# Interface variants of a minibinder against a cupin protein

The target is a cupin domain-containing protein from Micrococcaceae.

Target sequence: MEHPVNSDLPRGVITTGVGQLAETNPFKPGRISPHTHYKADNFRVTELAFDDQVVLSEHSSPHPVIIQVASGSVELEIGGTVHRLAAGAMMHLEASLEHSVTALEQARLLLIFLYH

Starting binder sequence: SKEEIDKELEELIKKLVIALKKEVPSARFKVSLDFIFTVQDNLKLFKELLEKKYGKPIEKIKYILDGGDELIIIIRFKGSGKKEFILIIDDKN

In silico complex, binder last:
Amino acid sequence: MEHPVNSDLPRGVITTGVGQLAETNPFKPGRISPHTHYKADNFRVTELAFDDQVVLSEHSSPHPVIIQVASGSVELEIGGTVHRLAAGAMMHLEASLEHSVTALEQARLLLIFLYH
Amino acid sequence: SKEEIDKELEELIKKLVIALKKEVPSARFKVSLDFIFTVQDNLKLFKELLEKKYGKPIEKIKYILDGGDELIIIIRFKGSGKKEFILIIDDKN
């Protein structure tokens, strides 16, 4: 593993907060900026920083994922149902569930992928 | 930029069409994490360019984003029966 998980953060700390996320992973105009903050054998934490109105098109994950909105707000669509998620929101998605995400403003999502 | 996006997608598609014409069941490419999300953010353009270059409409396409650093695209072309082609795009880091 050659990711910033070897940064100077205290043991067990994945991020100290939104300020540290912003410093490590600036928004990219009109795009999603991805950054993997932590890799372990049984889980992974990846940030997606969405510029305003950017869409992560419909896809699935082969692993269950917990989505936490660290800042901003998004709409998450599953099978035609739209979930509006504001900062602090948390949602669990089962493996193989198709979904898409639209940023309603600049937003940061933390994706926690759960492996066996 | 849009011109960079088009160029990067066309290079991927050229390699993909070579694999498809050889009738191999899958292809794997190591790319940057940014490029994975460039493909994810431009799926309509990716599909259109692939159909144009390969010359067959895509009947079904599925996108799987594994761990945030691997994009798996499962493609079934019209006229291939139920045969699927699997494109795997991994973060090279």

All structures, and the effect of every sequence change, are computed predictions rather than measurements.

## The binder's second strand and second helix

Trial 1 changes aspartate 66 to methionine in the starting design, which is the first template. On the binder's second strand, Asp66 rests against target Pro62 and hydrogen bonds to target His63. The edit lowers predicted affinity and is dropped. The variant cannot be placed reliably on the target, so its contacts are unknown. A methionine side chain is a poor hydrogen bond partner for histidine, which may account for the loss.

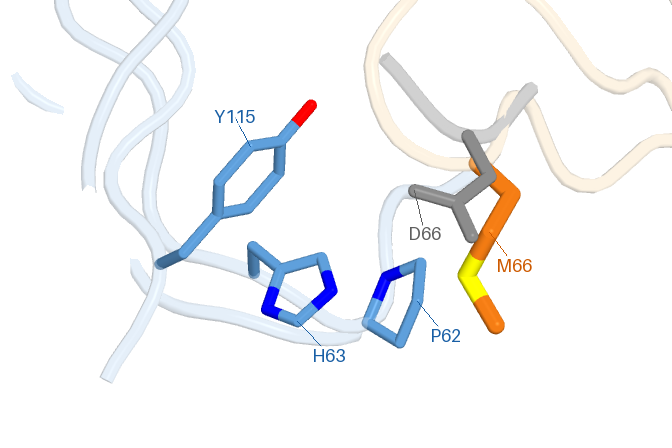
Aspartate 66 to methionine, with the old side chain in gray, the new one in orange, and target Pro62, His63 and Tyr115 in blue. The close-ups each come from a single predicted structure, whose polar contacts are dashed; the text goes by what most predictions agree on, which may be fewer bonds.

Trial 2 changes aspartate 41 to alanine in the second helix, where the aspartate only grazes target Arg31, Ile32 and Val55. The variant shows greatly improved predicted binding and becomes the template. Ala41 settles against target Ile32, binder Glu4 and Glu8 form salt bridges with target Arg31, and binder Gln40 pairs its backbone with that of target Ser57. Binder Gly67 loses its backbone hydrogen bond to target Thr46. A charged group is costly to bury beside hydrophobic residues, so a small nonpolar replacement probably lets the helix seat better.

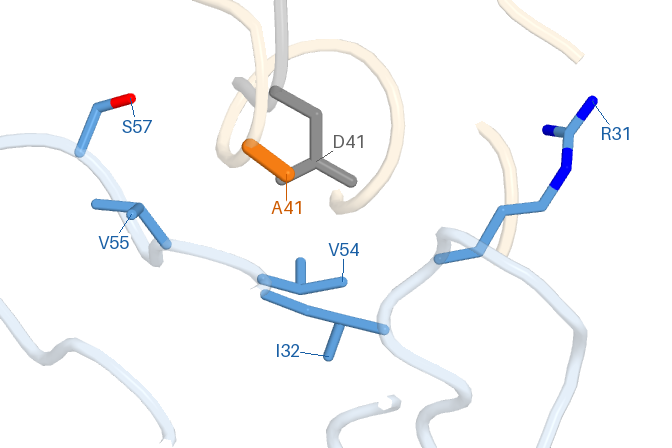
Aspartate 41 to alanine, with target Arg31, Ile32, Val54, Val55 and Ser57.

Trial 3 combines glutamate 8 to aspartate, aspartate 34 to glutamine and leucine 65 to tryptophan. The helical residues Glu8 and Asp34 form salt bridges with target Arg31 and Lys28, respectively, while Leu65, on the second strand, touches target His59 and pairs with the backbone of target Ser60. In the model, these edits leave the binder far worse at binding, and the template stands. Neither Asp8 nor Gln34 keeps its salt bridge. Trp65 reaches target Thr46, Leu48, Leu111 and Phe113, but binder Glu4, Ala41 and Asp66 lose interactions. Lost charge pairing, added bulk or both could be responsible.

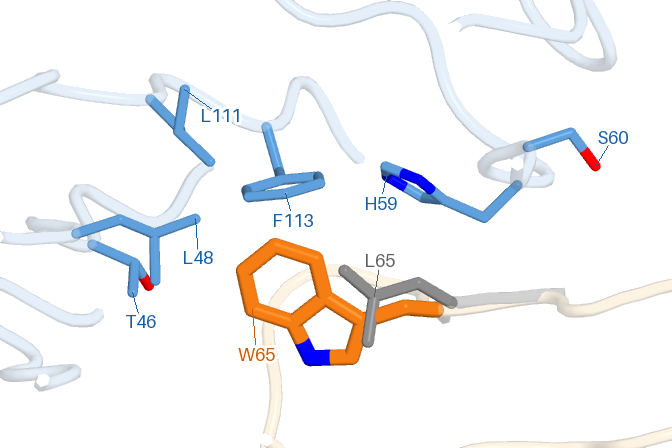
Leucine 65 to tryptophan, with target Thr46, Leu48, His59, Ser60, Leu111 and Phe113.

## The target's Leu56 to Pro62 segment and the binder's periphery

Trial 4 changes valine 24 to isoleucine, arginine 28 to serine and glutamine 40 to methionine. Val24, in a loop, and Arg28, on the first strand, have no lasting contact with the target. Gln40, in the second helix, lies against target Leu56 and His59 and hydrogen bonds to target Ser57 and His59. Together the edits raise predicted affinity, and all three enter the template.

Met40 gives up the side-chain hydrogen bonds but keeps the packing and its backbone's bonds to target Ser57, while binder Leu65 gains contact with target Phe113. A flexible nonpolar side chain plausibly suits the surface at target Leu56, although no variant separates this edit from the other two.

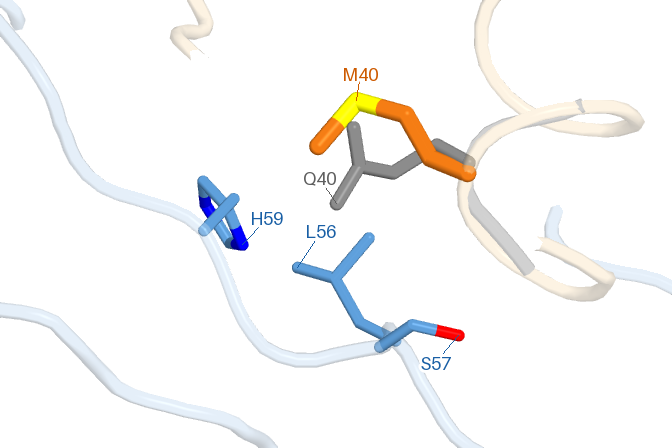
Glutamine 40 to methionine, with target Leu56, Ser57 and His59.

Trial 5 changes aspartate 6 to lysine at a first-helix position that does not engage the target. The variant shows essentially unchanged predicted binding and is not retained. Lys6 also finds no stable partner, which is probably why even a charge reversal matters little here.

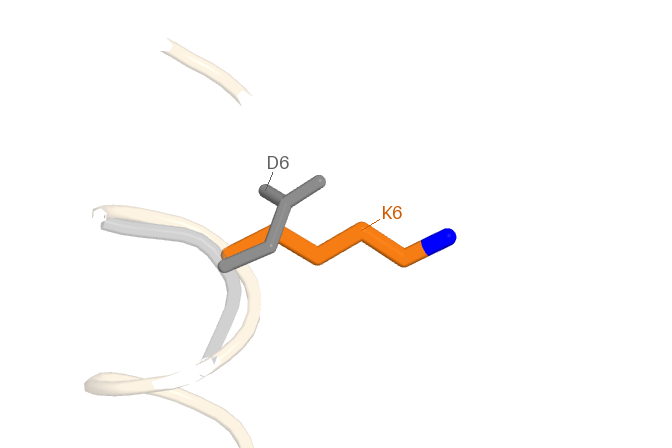
Aspartate 6 to lysine, with no target residue near enough to be drawn.

Trial 6 changes leucine 65 to threonine. In the current template, this strand leucine touches target His59 and Phe113 and pairs with the backbone of target Ser60. In the model, the edit appears to leave the binder worse at binding, so leucine stays. Thr65 preserves the backbone pairing and the histidine contact but no longer reaches target Phe113. Binder Ile5 and Asp34 also slip from target Arg31 and Pro34, respectively. A shorter, polar, beta-branched side chain may fit this partly hydrophobic site less well.

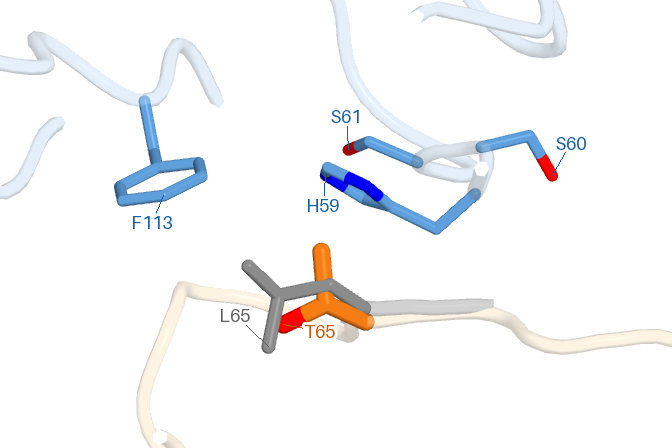
Leucine 65 to threonine, with target His59, Ser60, Ser61 and Phe113.

Trial 7 combines glutamate 8 to lysine, alanine 41 to phenylalanine and tyrosine 63 to arginine. Glu8 pairs with target Arg31, Ala41 touches target Ile32, and Tyr63, on the second strand, lies against target His59 with its backbone bonded to target Ser60. The combination sharply lowers predicted affinity and is discarded.

Target Arg31 loses binder positions 4, 5 and 8 and pairs with binder Asp34 instead. Phe41 meets target Gly30, Arg31 and Val54 in place of Ile32, and Arg63 trades the histidine contact for hydrogen bonds to target Ser57 and Glu58. Charge reversal and crowding at position 41 are plausible causes, but the share of each edit is unresolved.

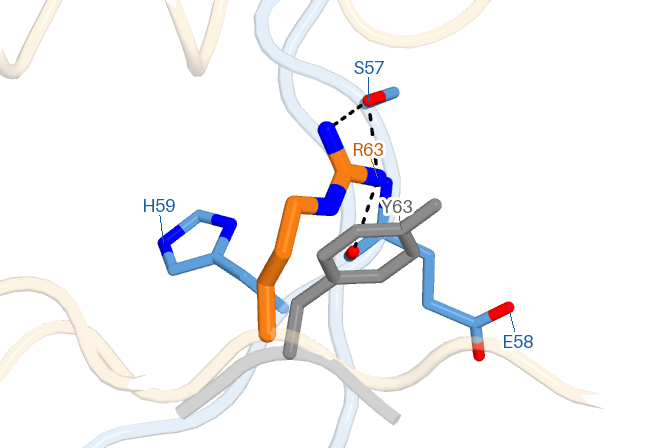
Tyrosine 63 to arginine, with target Ser57, Glu58 and His59.

Trial 8 changes isoleucine 64 to threonine on the second strand, where the isoleucine leans on target Pro62. The variant shows about the same predicted binding, and the template keeps isoleucine. Thr64 touches the same proline. Both residues are beta-branched and favor strands, so shape may matter more than polarity here.

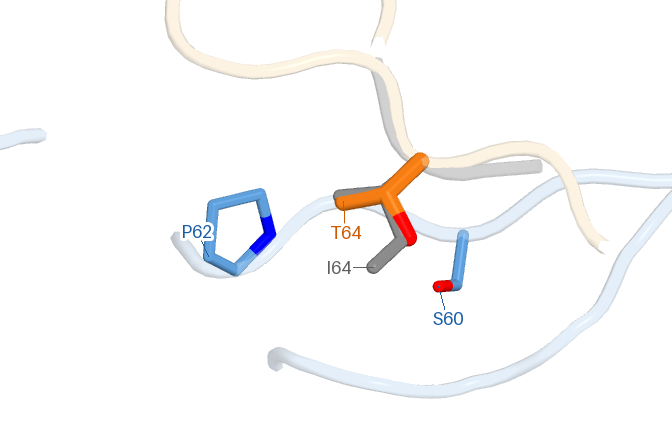
Isoleucine 64 to threonine, with target Ser60 and Pro62.

Trial 9 changes leucine 43 to lysine, isoleucine 64 to leucine and leucine 65 to isoleucine. Leu43, in the third helix, contacts target Ser57, Ile64 contacts target Pro62, and Leu65 contacts target His59 and Phe113. The modelled binder is left much worse at binding, and none of the edits is kept.

Lys43 adds hydrogen bonds to target Ser57 and Glu58, and Leu64 still meets the proline, but Ile65 misses target Phe113. Farther away, target Arg31 exchanges the binder's first helix for binder Asp34. This suggests a shift in how the binder sits, which cannot be assigned to any one edit.

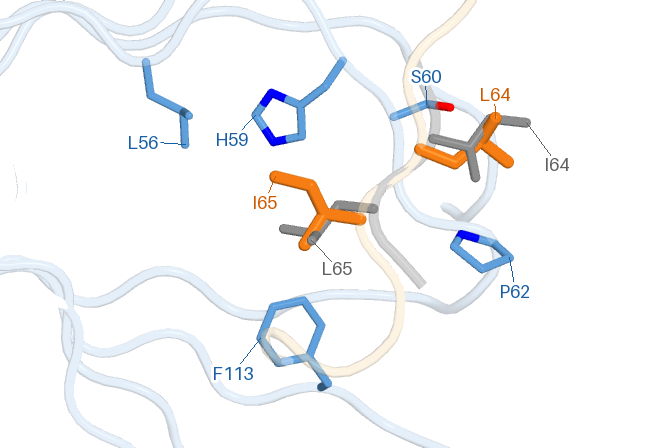
Leucine 65 to isoleucine and isoleucine 64 to leucine, with target Leu56, His59, Ser60, Pro62 and Phe113.

## The helices facing target Ile32, Pro34 and Ser57

Trial 10 combines aspartate 34 to glutamate, phenylalanine 37 to valine and glycine 67 to leucine. In the second helix, Asp34 pairs with target Lys28 and touches target Pro34, while Phe37 spans target Ile32, Pro34, Leu48 and Leu56. The backbone of Gly67, in a loop, hydrogen bonds to target Arg44. These edits lower predicted affinity, leaving the template as it is.

Glu34 preserves the aspartate's contacts, but Val37 reaches only target Ile32 and Pro34. Leu67 touches target Leu48 and Phe113 without the glycine's hydrogen bond, and binder Leu65 leaves target Phe113. Incomplete coverage of the hydrophobic patch by valine is one likely contributor, though the edits are not tested separately.

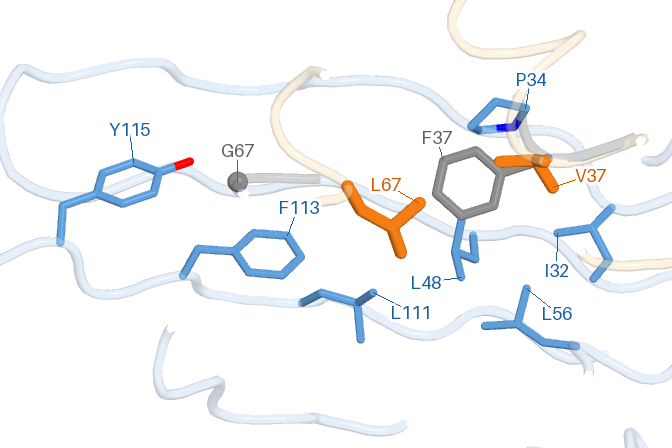
Phenylalanine 37 to valine and glycine 67 to leucine, with target residues including Ile32, Pro34, Leu48, Leu56 and Phe113.

Trial 11 changes leucine 43 to alanine, shortening the third-helix side chain that rests on target Ser57. The variant shows improved predicted binding and becomes the template. Ala43 hardly reaches the serine, and binder Met40 now lies against it. Binder Asp34 and Leu65 lose their respective contacts with target Pro34 and Phe113, so neither contact seems essential. The smaller residue may give Met40 room to settle against the target loop.

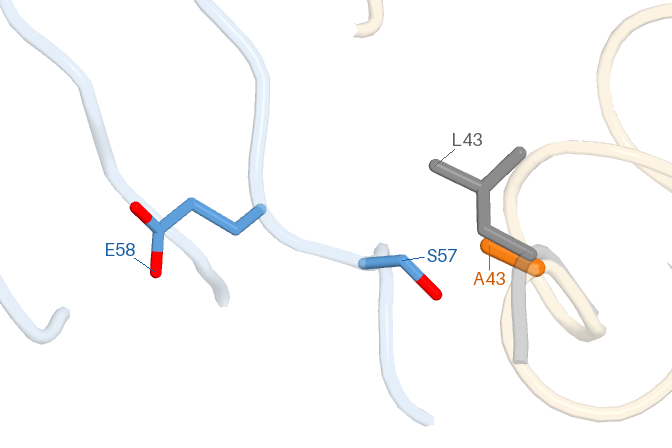
Leucine 43 to alanine, with target Ser57 and Glu58.

Trial 12 changes phenylalanine 37 to glycine at the second-helix position facing target Ile32, Pro34, Leu48 and Leu56. In the model, the edit leaves the binder worse at binding, and phenylalanine is kept. Gly37 only brushes target Ile32 and Pro34, although binder Gly67 regains its backbone hydrogen bond to target Thr46. This single edit supports a need for a large side chain over the hydrophobic patch, and glycine may also loosen the helix.

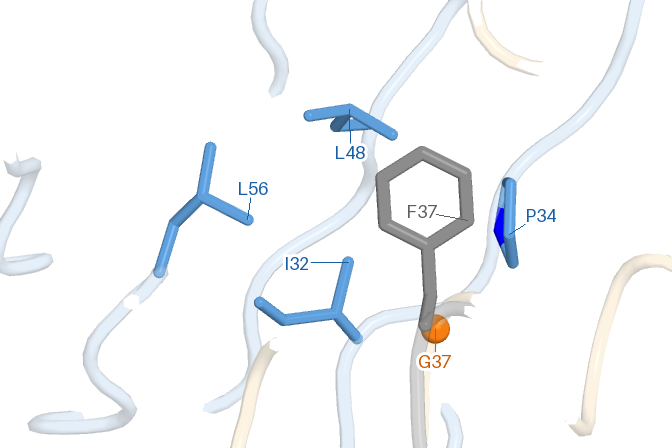
Phenylalanine 37 to glycine, with target Ile32, Pro34, Leu48 and Leu56.

Trial 13 changes glutamate 8 to lysine, alanine 41 to serine and tyrosine 54 to threonine. Glu8 forms a salt bridge with target Arg31, Ala41 meets target Ile32, and Tyr54, in the third helix, has no consistent target partner. The set reduces predicted affinity and is not carried forward.

Ser41 keeps the isoleucine contact, and Thr54 remains unengaged. Lys8 places a positive charge near target Arg31, which loses binder Glu4, Ile5 and Thr38 and pairs with binder Asp34. Disrupted charge pairing is the most apparent explanation, but the lysine is never tested alone.

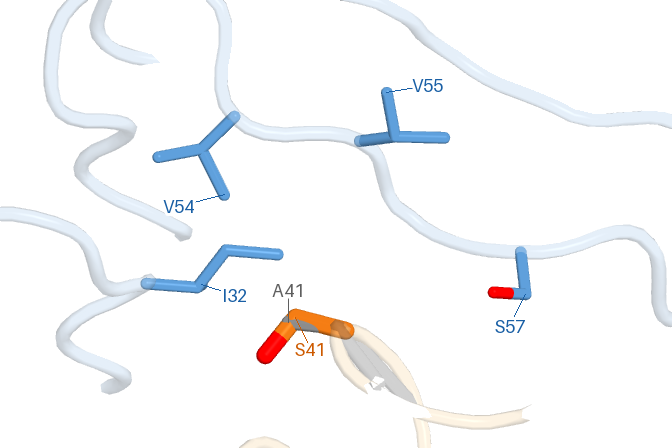
Alanine 41 to serine, with target Ile32, Val54, Val55 and Ser57.

## The binder's glycine loop and aromatic positions

Trial 14 changes glycine 68 to serine in the loop after the second strand, where the glycine makes only glancing contact with target Phe113. The variant shows little change in predicted binding, so glycine remains. Ser68 hydrogen bonds to target Thr46 and touches target Phe113, and the backbone of binder Gly67 bonds to target Arg44. The contacts do not explain why these additions bring no gain.

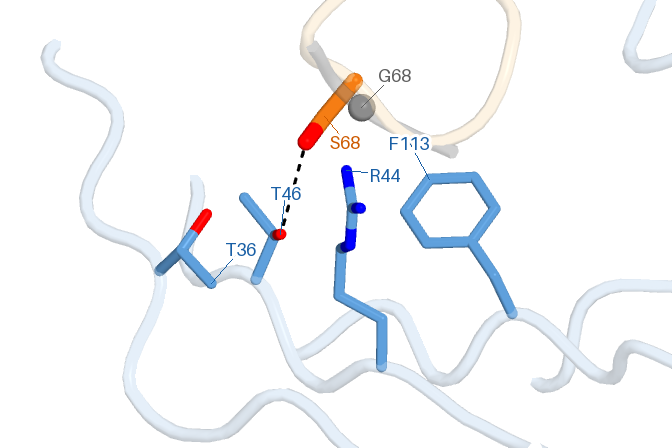
Glycine 68 to serine, with target Thr36, Arg44, Thr46 and Phe113.

Trial 15 changes tyrosine 63 to phenylalanine. This second-strand tyrosine lies against target His59 and pairs with the backbone of target Ser60. In the model, the binder appears no better or worse at binding, and the template is unchanged. Phe63 makes the same contacts, suggesting that the hydroxyl adds little.

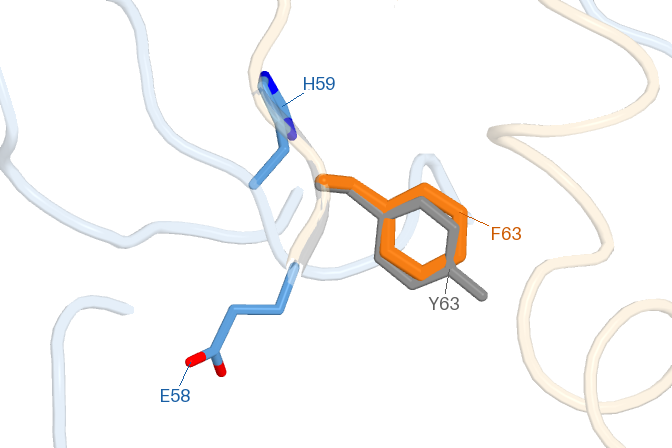
Tyrosine 63 to phenylalanine, with target Glu58 and His59.

Trial 16 changes phenylalanine 37 to tyrosine, adding a hydroxyl to the ring that covers target Ile32, Pro34, Leu48 and Leu56. The edit keeps predicted affinity about level and is not adopted. Tyr37 covers the same residues, so either aromatic ring seems to supply the reach that valine and glycine lack.

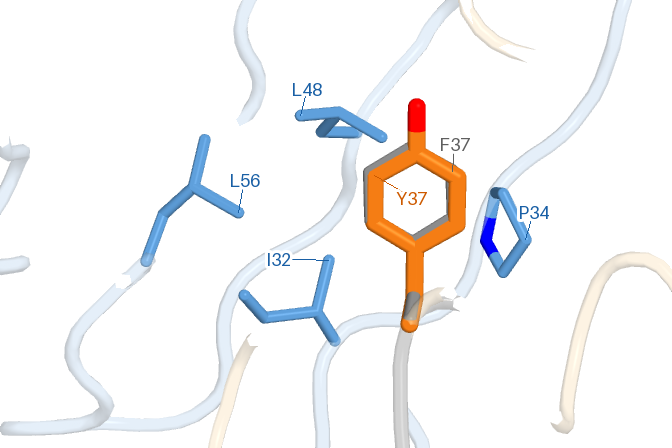
Phenylalanine 37 to tyrosine, with target Ile32, Pro34, Leu48 and Leu56.

Trial 17 changes phenylalanine 35 to leucine at a second-helix position with no sustained target contact. The variant shows roughly unchanged predicted binding, and the template is kept. Leu35 likewise stays out of the interface, which probably explains the tolerance.

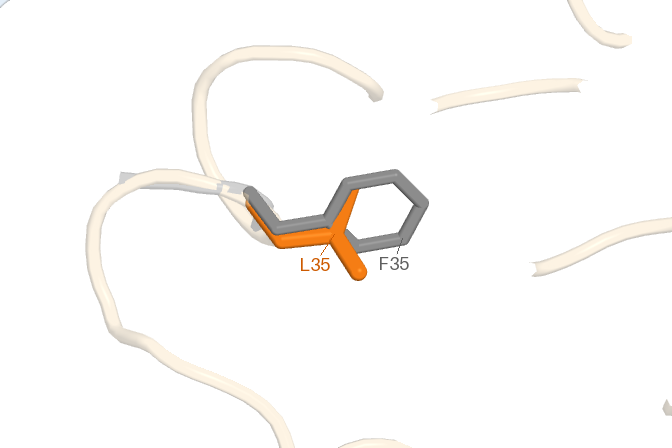
Phenylalanine 35 to leucine, with no target residue close enough to be shown.

## The whole interface

The best design is the template from trial 11. It carries valine 24 to isoleucine, arginine 28 to serine, glutamine 40 to methionine, aspartate 41 to alanine and leucine 43 to alanine. Its predicted binding is far better than that of the starting design, and its interface is modelled with confidence.

Final binder sequence: SKEEIDKELEELIKKLVIALKKEIPSASFKVSLDFIFTVMANAKLFKELLEKKYGKPIEKIKYILDGGDELIIIIRFKGSGKKEFILIIDDKN

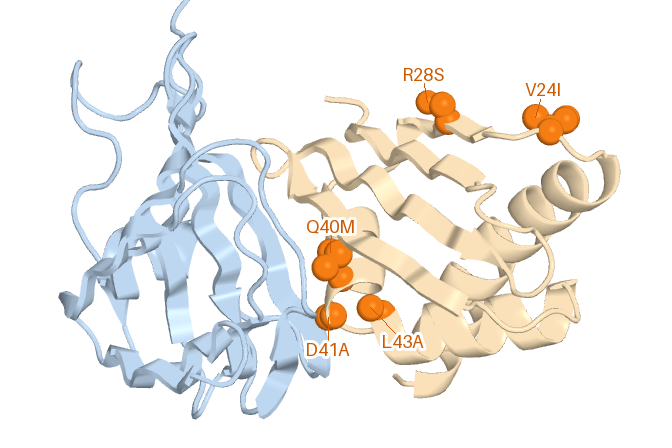
The final complex, with the target in pale blue, the binder in pale orange and the side chains that differ from the start as orange spheres.

The predictions favor a binder with an aromatic ring at position 37, covering target Ile32, Pro34, Leu48 and Leu56. Nearby they favor small residues, with alanine at 41 against target Ile32 and alanine at 43 near target Ser57. Methionine at 40 appears to suit target Leu56 and His59, though its own contribution is not isolated.

On the second strand, the favored binder pairs its backbone with target Ser60 through an aromatic residue at 63 and leucine at 65. Isoleucine or threonine at 64 meets target Pro62, and aspartate at 66 hydrogen bonds to target His63. Acidic binder residues match the target's positive charges: Glu4 and Glu8 with target Arg31, Asp34 with target Lys28, and Asp69 with target Arg44.

Single edits argue against aspartate at binder position 41, glycine at 37, threonine at 65 and methionine at 66. With less certainty, combined edits argue against a positive charge at 8 and bulky rings at 41 or 65. Extra contacts alone do not ensure better predicted binding, and every variant that parts the first helix from target Arg31 fares worse.